# Nanobody mutations against a Rhodobacterales DUF1127 protein

The target was a small DUF1127 domain-containing protein from Rhodobacterales, and the sequence used may represent just one domain of it.

Target sequence: MAYTTDTRSAGLGQRIAALRASLADRVAKSKIYRTTFNELQALTDRDLADLGISRSMIKRIAIEASEAK

The binder was a nanobody (VHH) of 124 residues, numbered sequentially along the chain rather than by an antibody scheme.

Starting nanobody sequence: QVQLVESGGGLVQAGGSLTLSCVASGRTSRIALMGWFRQAPGKEREFVAAINWRDGSTNYADSVKGRFTISRDDAKNTVYLQMNSLKPEETAVYYCAASLLRYVFHTHSAVNYWGQGTQVTVSS

Predicted structure:
């Protein structure tokens, strides 16, 4: 009598690991977005002007930062 | 307004060492992070090393850990990059950067002040 390994269990383990990695990536990107947005929002108008940034640009800059590789 | 001036670049043989310097001037009291990026021909600018200006903590790209050391001189508003055991693939223009942000140091972000760059050439 021979037992065969359940290949669905092995494939499931790999799929769970991929989901964890994808979720960890999303969480990391969300943290970068929030941190960048909050720090830019906390800058004075003078600091932003020195950088050439208007407050209307802050969200887009934070999105771009979160997507950088 | 912050101005950054790099120095110390040059030609060095593989396995050799160089020290880069960057002096910050102008409105420097708000700087939270300083560090170094590099750009080889045809490639995107990449992170090398950073130092938190307030607590002195450091962060390095994996490719340079153990060989490069970033340090600072608070009195001179200067950051240094000691580069040891240099490899030919580390030939690039090295840029000093400074950020007002404490926790994020972007590769090409508009939120950094940038120096003009200093050429480092590592010959085999």
């Amino acid at each position: 009598m021979a037992y065969t390994t359940d290949t669905r269990s092995a494939g499931l383990g790999q799929r769970i690991a991929a989901l964890r990695a994808s979720l960890a990536d999303r969480v990391a990107k969300s943290k970068i977005y929030r941190t960048t947005f909050n720090e830019l929002q906390a800058l004075t108008d003078r600091d932003l002007a020195d950088l050439g940034i208007s407050r209307s640009m802050i969200k887009r800059i934070a999105i771009e930062a979160s997507e950088a590789k | 307004q912050v101005q950054l001036v790099e120095s110390g670049g040059g030609l060095v043989q593989a396995g050799g060492s160089l020290t880069l310097s960057c002096v910050a001037s102008g409105r420097t009291s708000r700087i939270a992070l300083m560090g170094w990026f590099r750009q080889a021909p045809g490639k995107e600018r990449e992170f090398v090393a950073a130092i938190n200006w307030r607590d002195g903590s450091t962060n390095y790209a994996d490719s340079v850990k153990g060989r490069f050391t970033i340090s600072r001189d608070d009195a001179k508003n200067t950051v240094y990059l000691q580069m040891n055991s240099l490899k030919p693939e580390e030939t690039a223009v090295y840029y000093c950067a400074a950020s007002l942000l404490r926790y994020v140091f972007h590769t090409h972000s508009a939120v950094n002040y940038w120096g003009q760059g200093t050429q480092v050439t590592v010959s085999s």

The target site was mostly helical, with loop residues at L43, T44, I53 and A68. It mixed hydrophobic side chains (I32, L40, L43, L51, I53, I61) with acidic ones (E39, D47, D50, E64) and the basic K31 and R46.

All structures and changes in binding described here were predicted, not measured. Each candidate carried one or more nanobody mutations and was compared with the baseline, the best design up to that point. The starting nanobody had no reliably modelled position on the target.

## A110Q

The predicted outcome of A110Q for engagement of the target was a loss. It put a longer, polar side chain in place of a small one in CDR3. Neither version could be placed on the target with confidence, so contacts offered no explanation. The baseline kept A110.

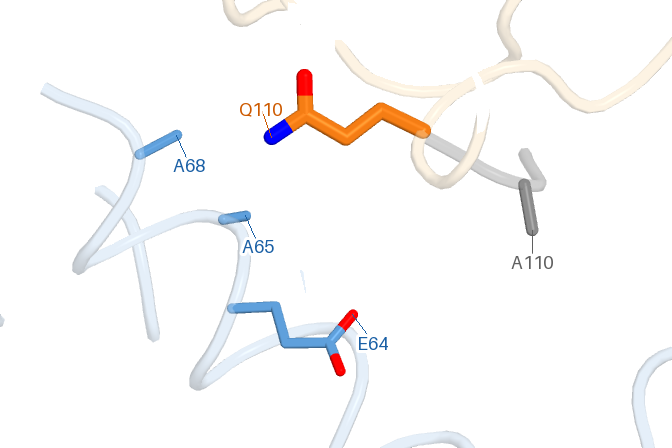
A110Q near target E64, A65 and A68, with the old side chain in gray, the new one in orange and target residues in blue. Dashes in these pictures mark polar contacts in a single prediction; the text follows the consensus of the predictions, so the two can differ.

## R102G

Variant R102G behaved as a compromised binder in the predictions. Glycine removed a positive charge from CDR3 and gave the backbone more freedom. Either change could be costly against an acidic site, but the binding mode was uncertain before and after. R102 stayed.

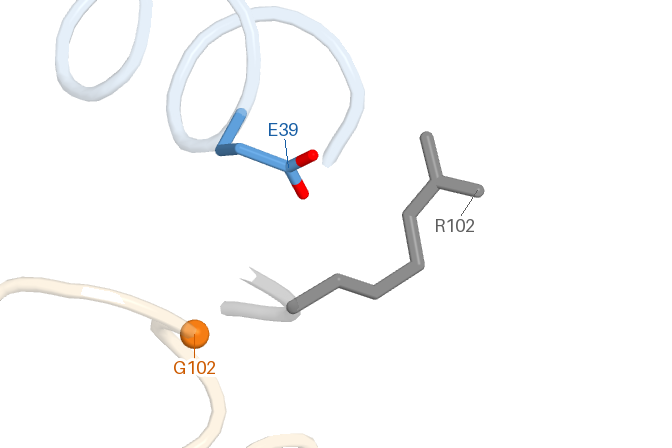
R102G beside target E39.

## R27A, R30S and L100Y

With R27A, R30S and L100Y, the binder was predicted to hold the target less firmly. Two CDR1 arginines gave way to small neutral residues, and a CDR3 leucine became a bulkier aromatic. No dependable pose emerged and the three effects could not be separated. None was kept.

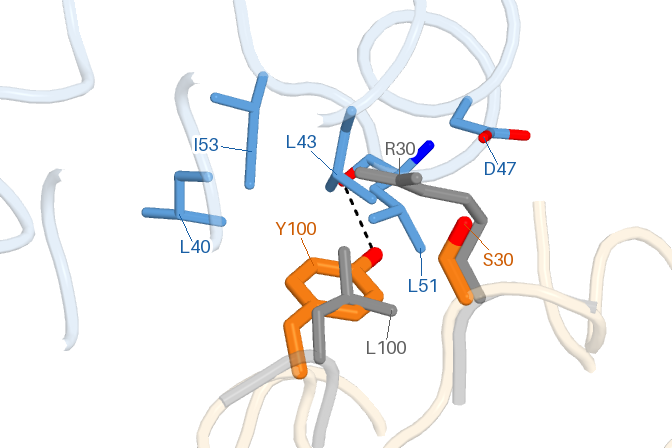
L100Y and R30S with target L40, L43, D47, L51 and I53, the old binder laid onto the new pose.

## L100G

L100G on its own reduced predicted engagement of the target. It stripped a hydrophobic side chain from CDR3 and probably loosened the loop, though the placement was still too uncertain to identify a lost contact. The baseline retained L100.

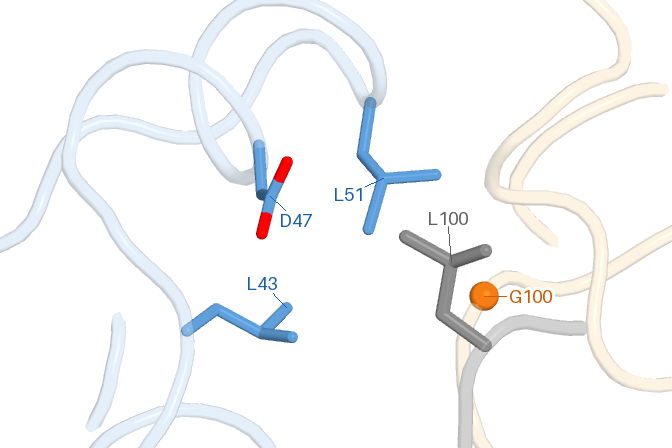
L100G near target L43, D47 and L51.

## R27D

Variant R27D was modelled as a poorer binder. Reversing this CDR1 charge might have made an acidic surface harder to approach, but no trustworthy pose was available to support that reading. The starting design remained the baseline.

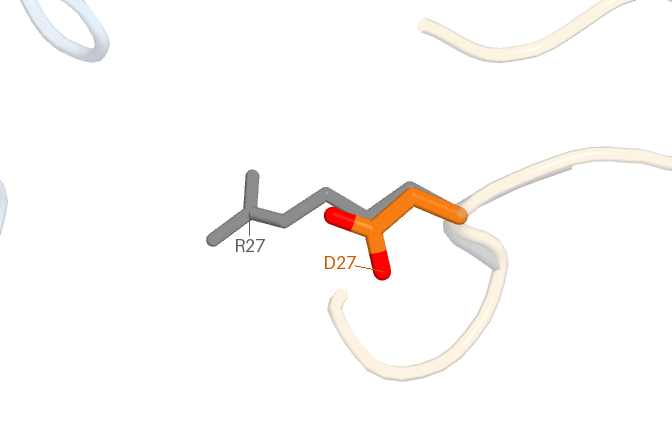
R27D with the old binder laid onto the new pose and no target residue close enough to draw.

## S109P

With S109P, the binder was predicted to hold the target far more firmly. The nanobody now took up a defined position, although P109 in CDR3 made no consistent contact with the target. Proline restricts the backbone, so it may have favored a loop shape that presented neighboring side chains to the site. S109P entered the baseline.

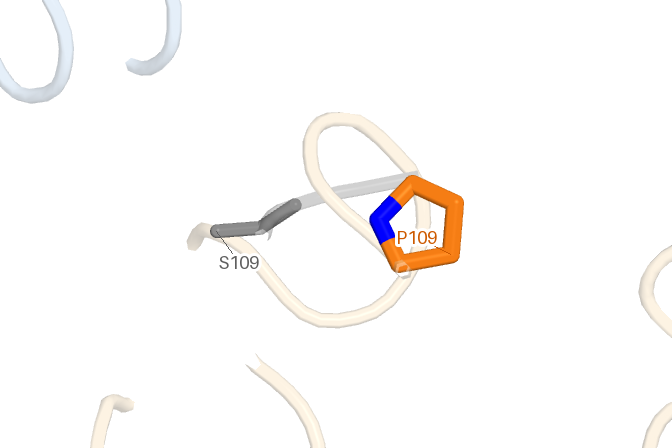
S109P, with no target residue close enough to draw.

## H108I

The computed outcome of H108I for target engagement was a loss. In CDR3, H108 had rested against target E64 and hydrogen-bonded to it. Isoleucine touched more of the target, covering I61, E64 and A65, but could not form that bond. The wider packing apparently did not make up for it in this background, and the baseline kept H108.

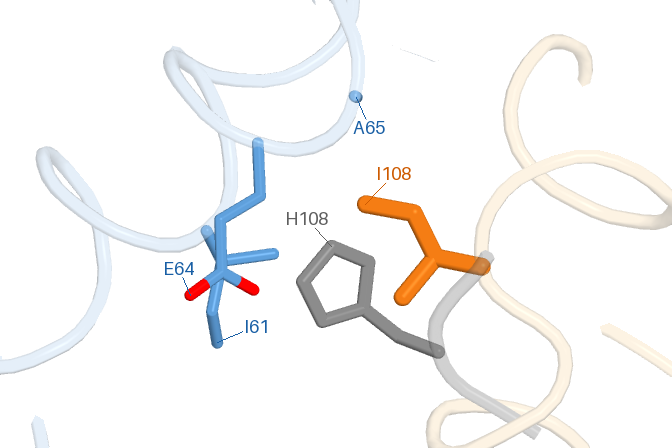
H108I against target I61, E64 and A65.

## Y103F

Variant Y103F behaved as a severely compromised binder in the model. The CDR3 tyrosine had lain against target I32 and T35, and with phenylalanine the nanobody no longer had a credible pose. Only the hydroxyl had been removed, which suggested that it mattered, but no hydrogen bond from it to the target had been seen. The contacts left the size of the loss unexplained. Y103 stayed.

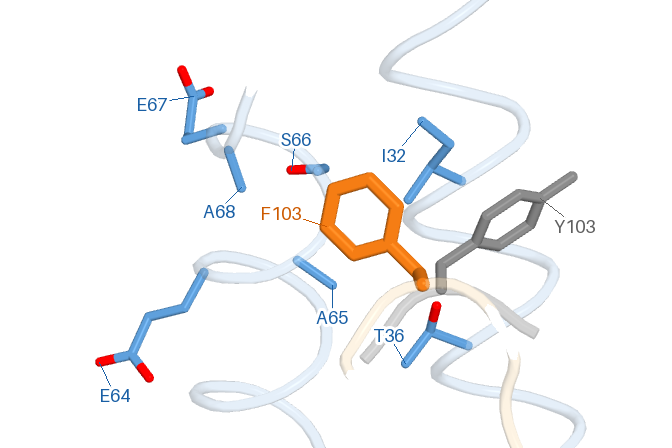
Y103F laid onto the earlier design's pose, with target I32, T36 and E64 through A68.

## A32H, T107R and H108I

With A32H, T107R and H108I, the binder was predicted to grip the target more firmly. Nanobody position 32, in CDR1, had no stable target contact as either residue. In CDR3, T107 had touched target A68, while the longer R107 reached both A65 and A68. I108 again traded the hydrogen bond to target E64 for packing against I61, E64 and A65.

Since H108I alone had been unfavorable, the gain presumably depended on one or both of its companions, but no candidate isolated them. All three mutations joined S109P in the baseline.

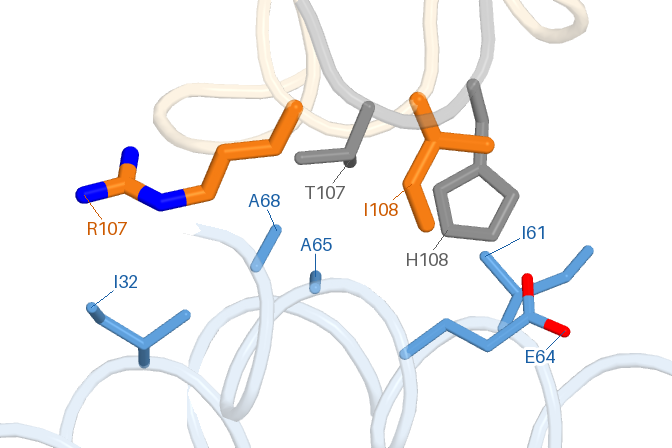
H108I and T107R with target I32, I61, E64, A65 and A68.

## Y113W

The predicted outcome of Y113W for engagement was a large loss. Y113 in CDR3 had packed against target D50 and L51, and the tryptophan variant could not be positioned reliably. Tryptophan is aromatic too, but is larger and lacks the hydroxyl, so it may have fitted this partly polar spot poorly. Y113 was retained.

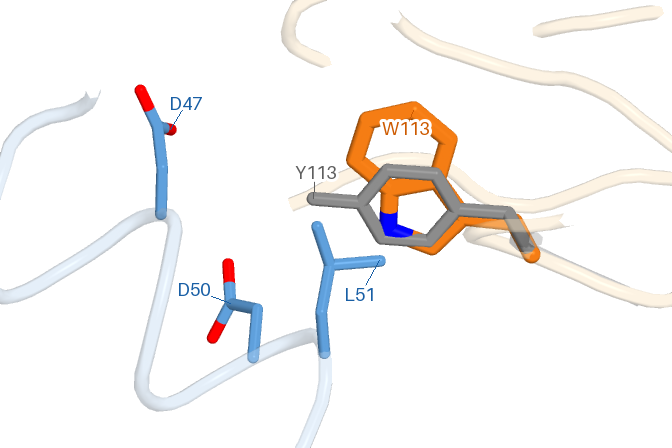
Y113W laid onto the earlier design's pose, near target D47, D50 and L51.

## L101H, R102Y and Y103R

The variant combining L101H, R102Y and Y103R was modelled as a much poorer binder. In this stretch of CDR3, L101 had packed against target E39 and L40, and Y103 against I32 and T35. R102 had touched target T35 and held E39 through both a salt bridge and a backbone hydrogen bond.

The variant had no well-defined pose. Losing the leucine, shifting the charge and moving the ring could each have contributed. The baseline was unchanged.

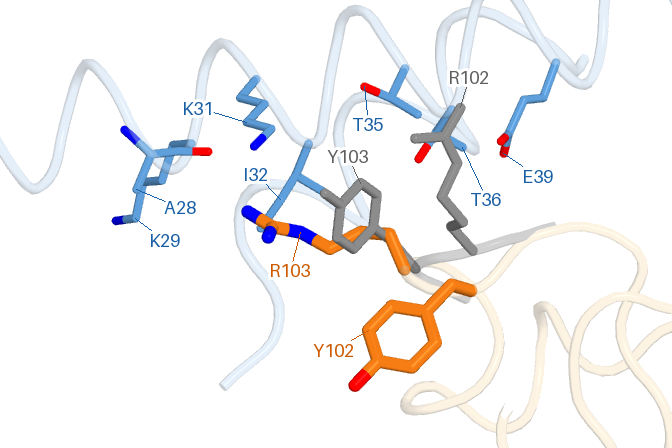
R102Y and Y103R laid onto the earlier design's pose, with target residues including K31, I32, T35, T36 and E39.

## Y113S

With Y113S, the binder was expected to hold the target far less firmly. Serine kept a hydroxyl but lacked the ring that had covered target D50 and L51, and the binding mode became uncertain. Together with Y113W, this suggested that the position needed the particular shape and reach of tyrosine. Y113 stayed.

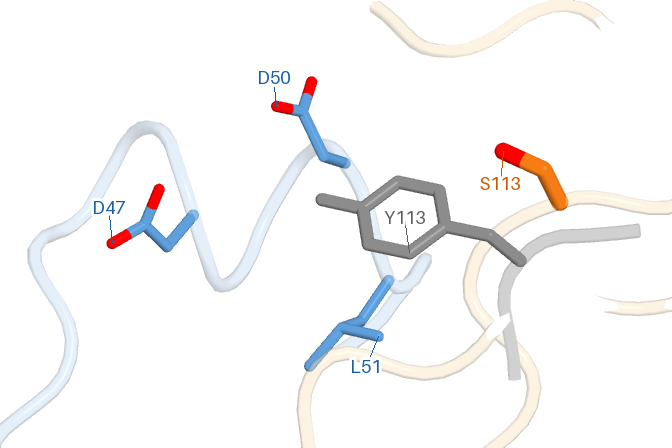
Y113S near target D47, D50 and L51.

## L101R

L101R brought a large loss in predicted engagement. The CDR3 leucine had sat against target E39 and L40, and with arginine no convincing pose remained. A nearby glutamate might seem to invite a positive charge, but nanobody R102 already paired with E39. Position 101 more likely served as a nonpolar contact, consistent with the triple variant containing L101H. The leucine was kept.

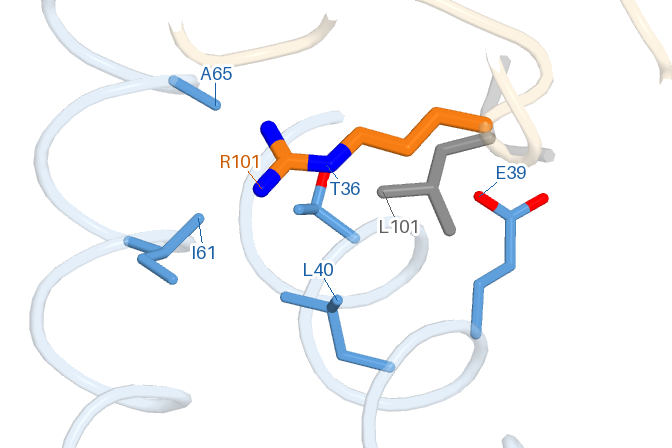
L101R laid onto the earlier design's pose, with target T36, E39, L40, I61 and A65.

## R30H

Variant R30H behaved as a heavily compromised binder in the predictions. R30 in CDR1 had formed a salt bridge with target D47. Histidine is shorter and mostly uncharged at neutral pH, so it probably could not maintain that pairing, and the nanobody lost its settled placement. R30 remained.

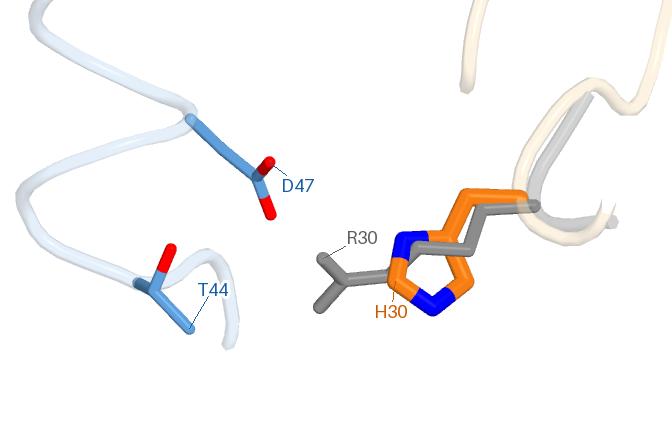
R30H laid onto the earlier design's pose, near target T44 and D47.

## Y103L

With Y103L, the binder's predicted hold on the target was much weaker. The tyrosine's packing against target I32 and T35 gave way to an uncertain pose. As with Y103F, hydrophobic character alone did not appear to be enough here. The baseline kept Y103.

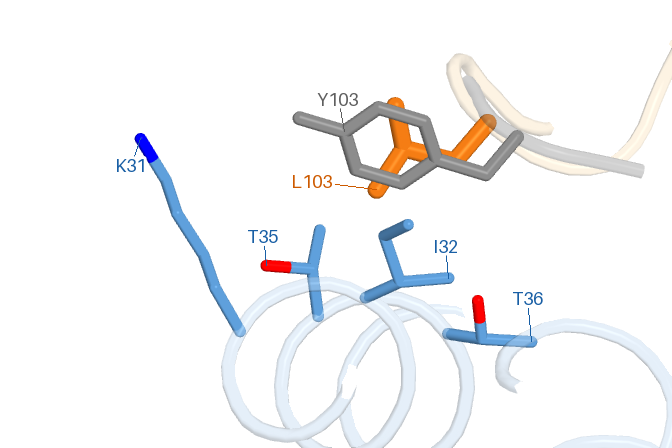
Y103L beside target K31, I32, T35 and T36.

## V111L

The computed outcome of V111L for engagement of the target was an improvement. V111 in CDR3 had packed against target I53, whereas leucine only grazed L51, I53 and I61. Nanobody I108 also lost its contact with target I61.

The longer side chain may have suited this hydrophobic patch or adjusted the loop, but such light contacts did not clearly account for the gain. V111L was carried into the baseline.

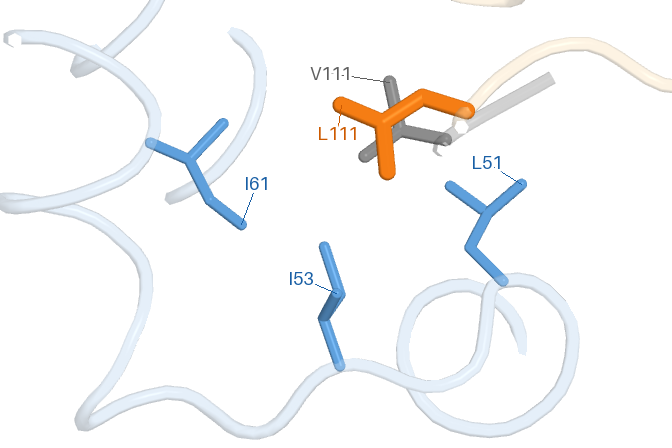
V111L among target L51, I53 and I61.

## I108F

Variant I108F was predicted to be a poorer binder. I108 had packed against target E64 and A65, while phenylalanine kept E64, gained I61 and gave up A65. The ring may have fitted this helix surface less well. As with H108I alone, reaching target I61 did not ensure a gain. I108 stayed.

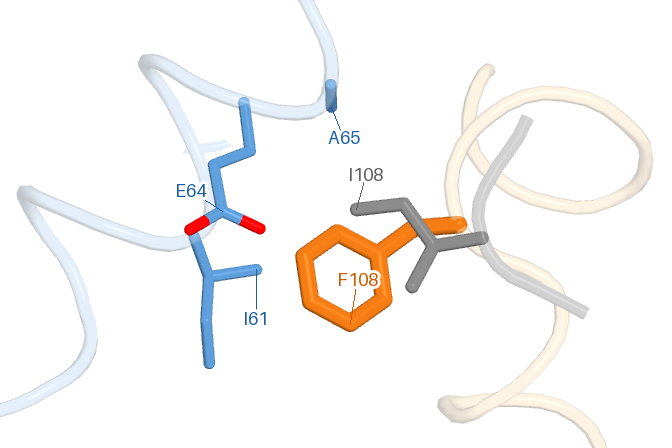
I108F against target I61, E64 and A65.

## Y103K

With Y103K, the binder was modelled as holding the target far less firmly. Lysine still packed against target I32 and T35, as tyrosine had. Elsewhere, nanobody R107 gained contact with target I32 and a hydrogen bond to the backbone of A65, while nanobody Q1 lost a backbone hydrogen bond to target D50.

These shifts did not readily explain so large a drop. A flexible, charged chain may simply have been a poor substitute for the rigid ring with its hydroxyl. Y103 was retained.

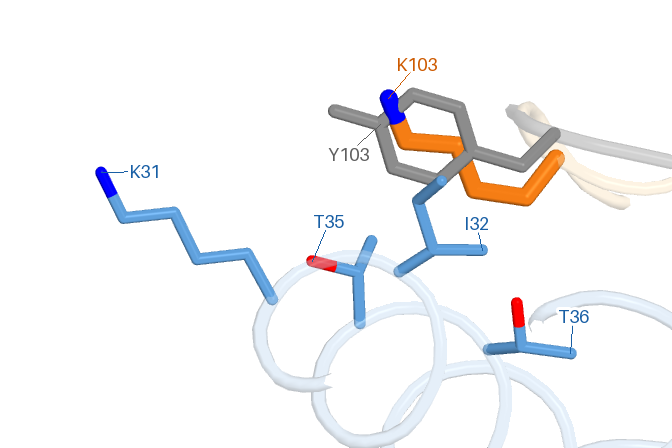
Y103K beside target K31, I32, T35 and T36.

## Final design

The best design carried A32H, T107R, H108I, S109P and V111L. It was predicted to bind far better than the start, with moderate confidence in the modelled interface.

Final nanobody sequence: QVQLVESGGGLVQAGGSLTLSCVASGRTSRIHLMGWFRQAPGKEREFVAAINWRDGSTNYADSVKGRFTISRDDAKNTVYLQMNSLKPEETAVYYCAASLLRYVFHRIPALNYWGQGTQVTVSS

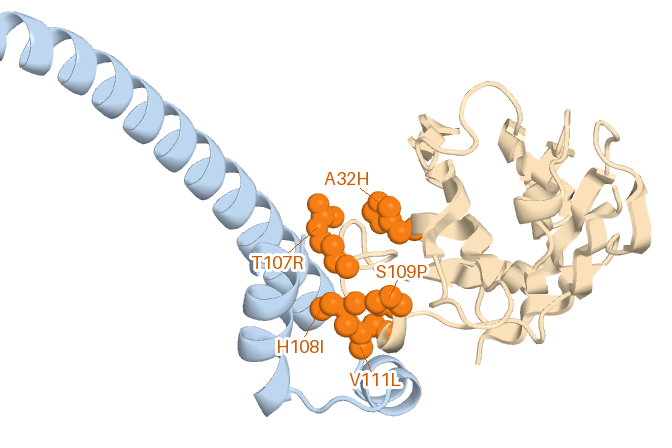
The whole final complex, with the target in pale blue, the binder in pale orange and side chains that differ from the start as orange spheres.

## What the predictions favored

CDR3 carried most of the modelled interface. The predictions favored leucines at nanobody positions 100 and 101, against target L43 and E39/L40 respectively, and R102 paired with target E39. They strongly favored tyrosine at both 103 and 113. Y103 covered target I32 and T35, while Y113 lay against D50 and L51 and, in the final model, hydrogen-bonded to D50.

Outside CDR3, arginines were favored at CDR1 positions 27 and 30. Both formed salt bridges with target D47, although R27 also sat close to the like-charged R46. R30 additionally hydrogen-bonded to the backbone of target A42, and framework residue Q1 to target R46 and D50.

The improvement from a single mutation was largest for P109, probably through loop shape. L111 added a further predicted gain. R107, against target A68, and I108, against E64 and A65, were favored only as a set with nanobody H32.

The predictions argued against replacing either interface tyrosine, even with another aromatic, and against removing the positive charges at 27, 30 or 102. They also disfavored glycine at 100, arginine at 101, phenylalanine at 108 and glutamine at 110. Touching more target residues was not by itself a sign of better predicted binding.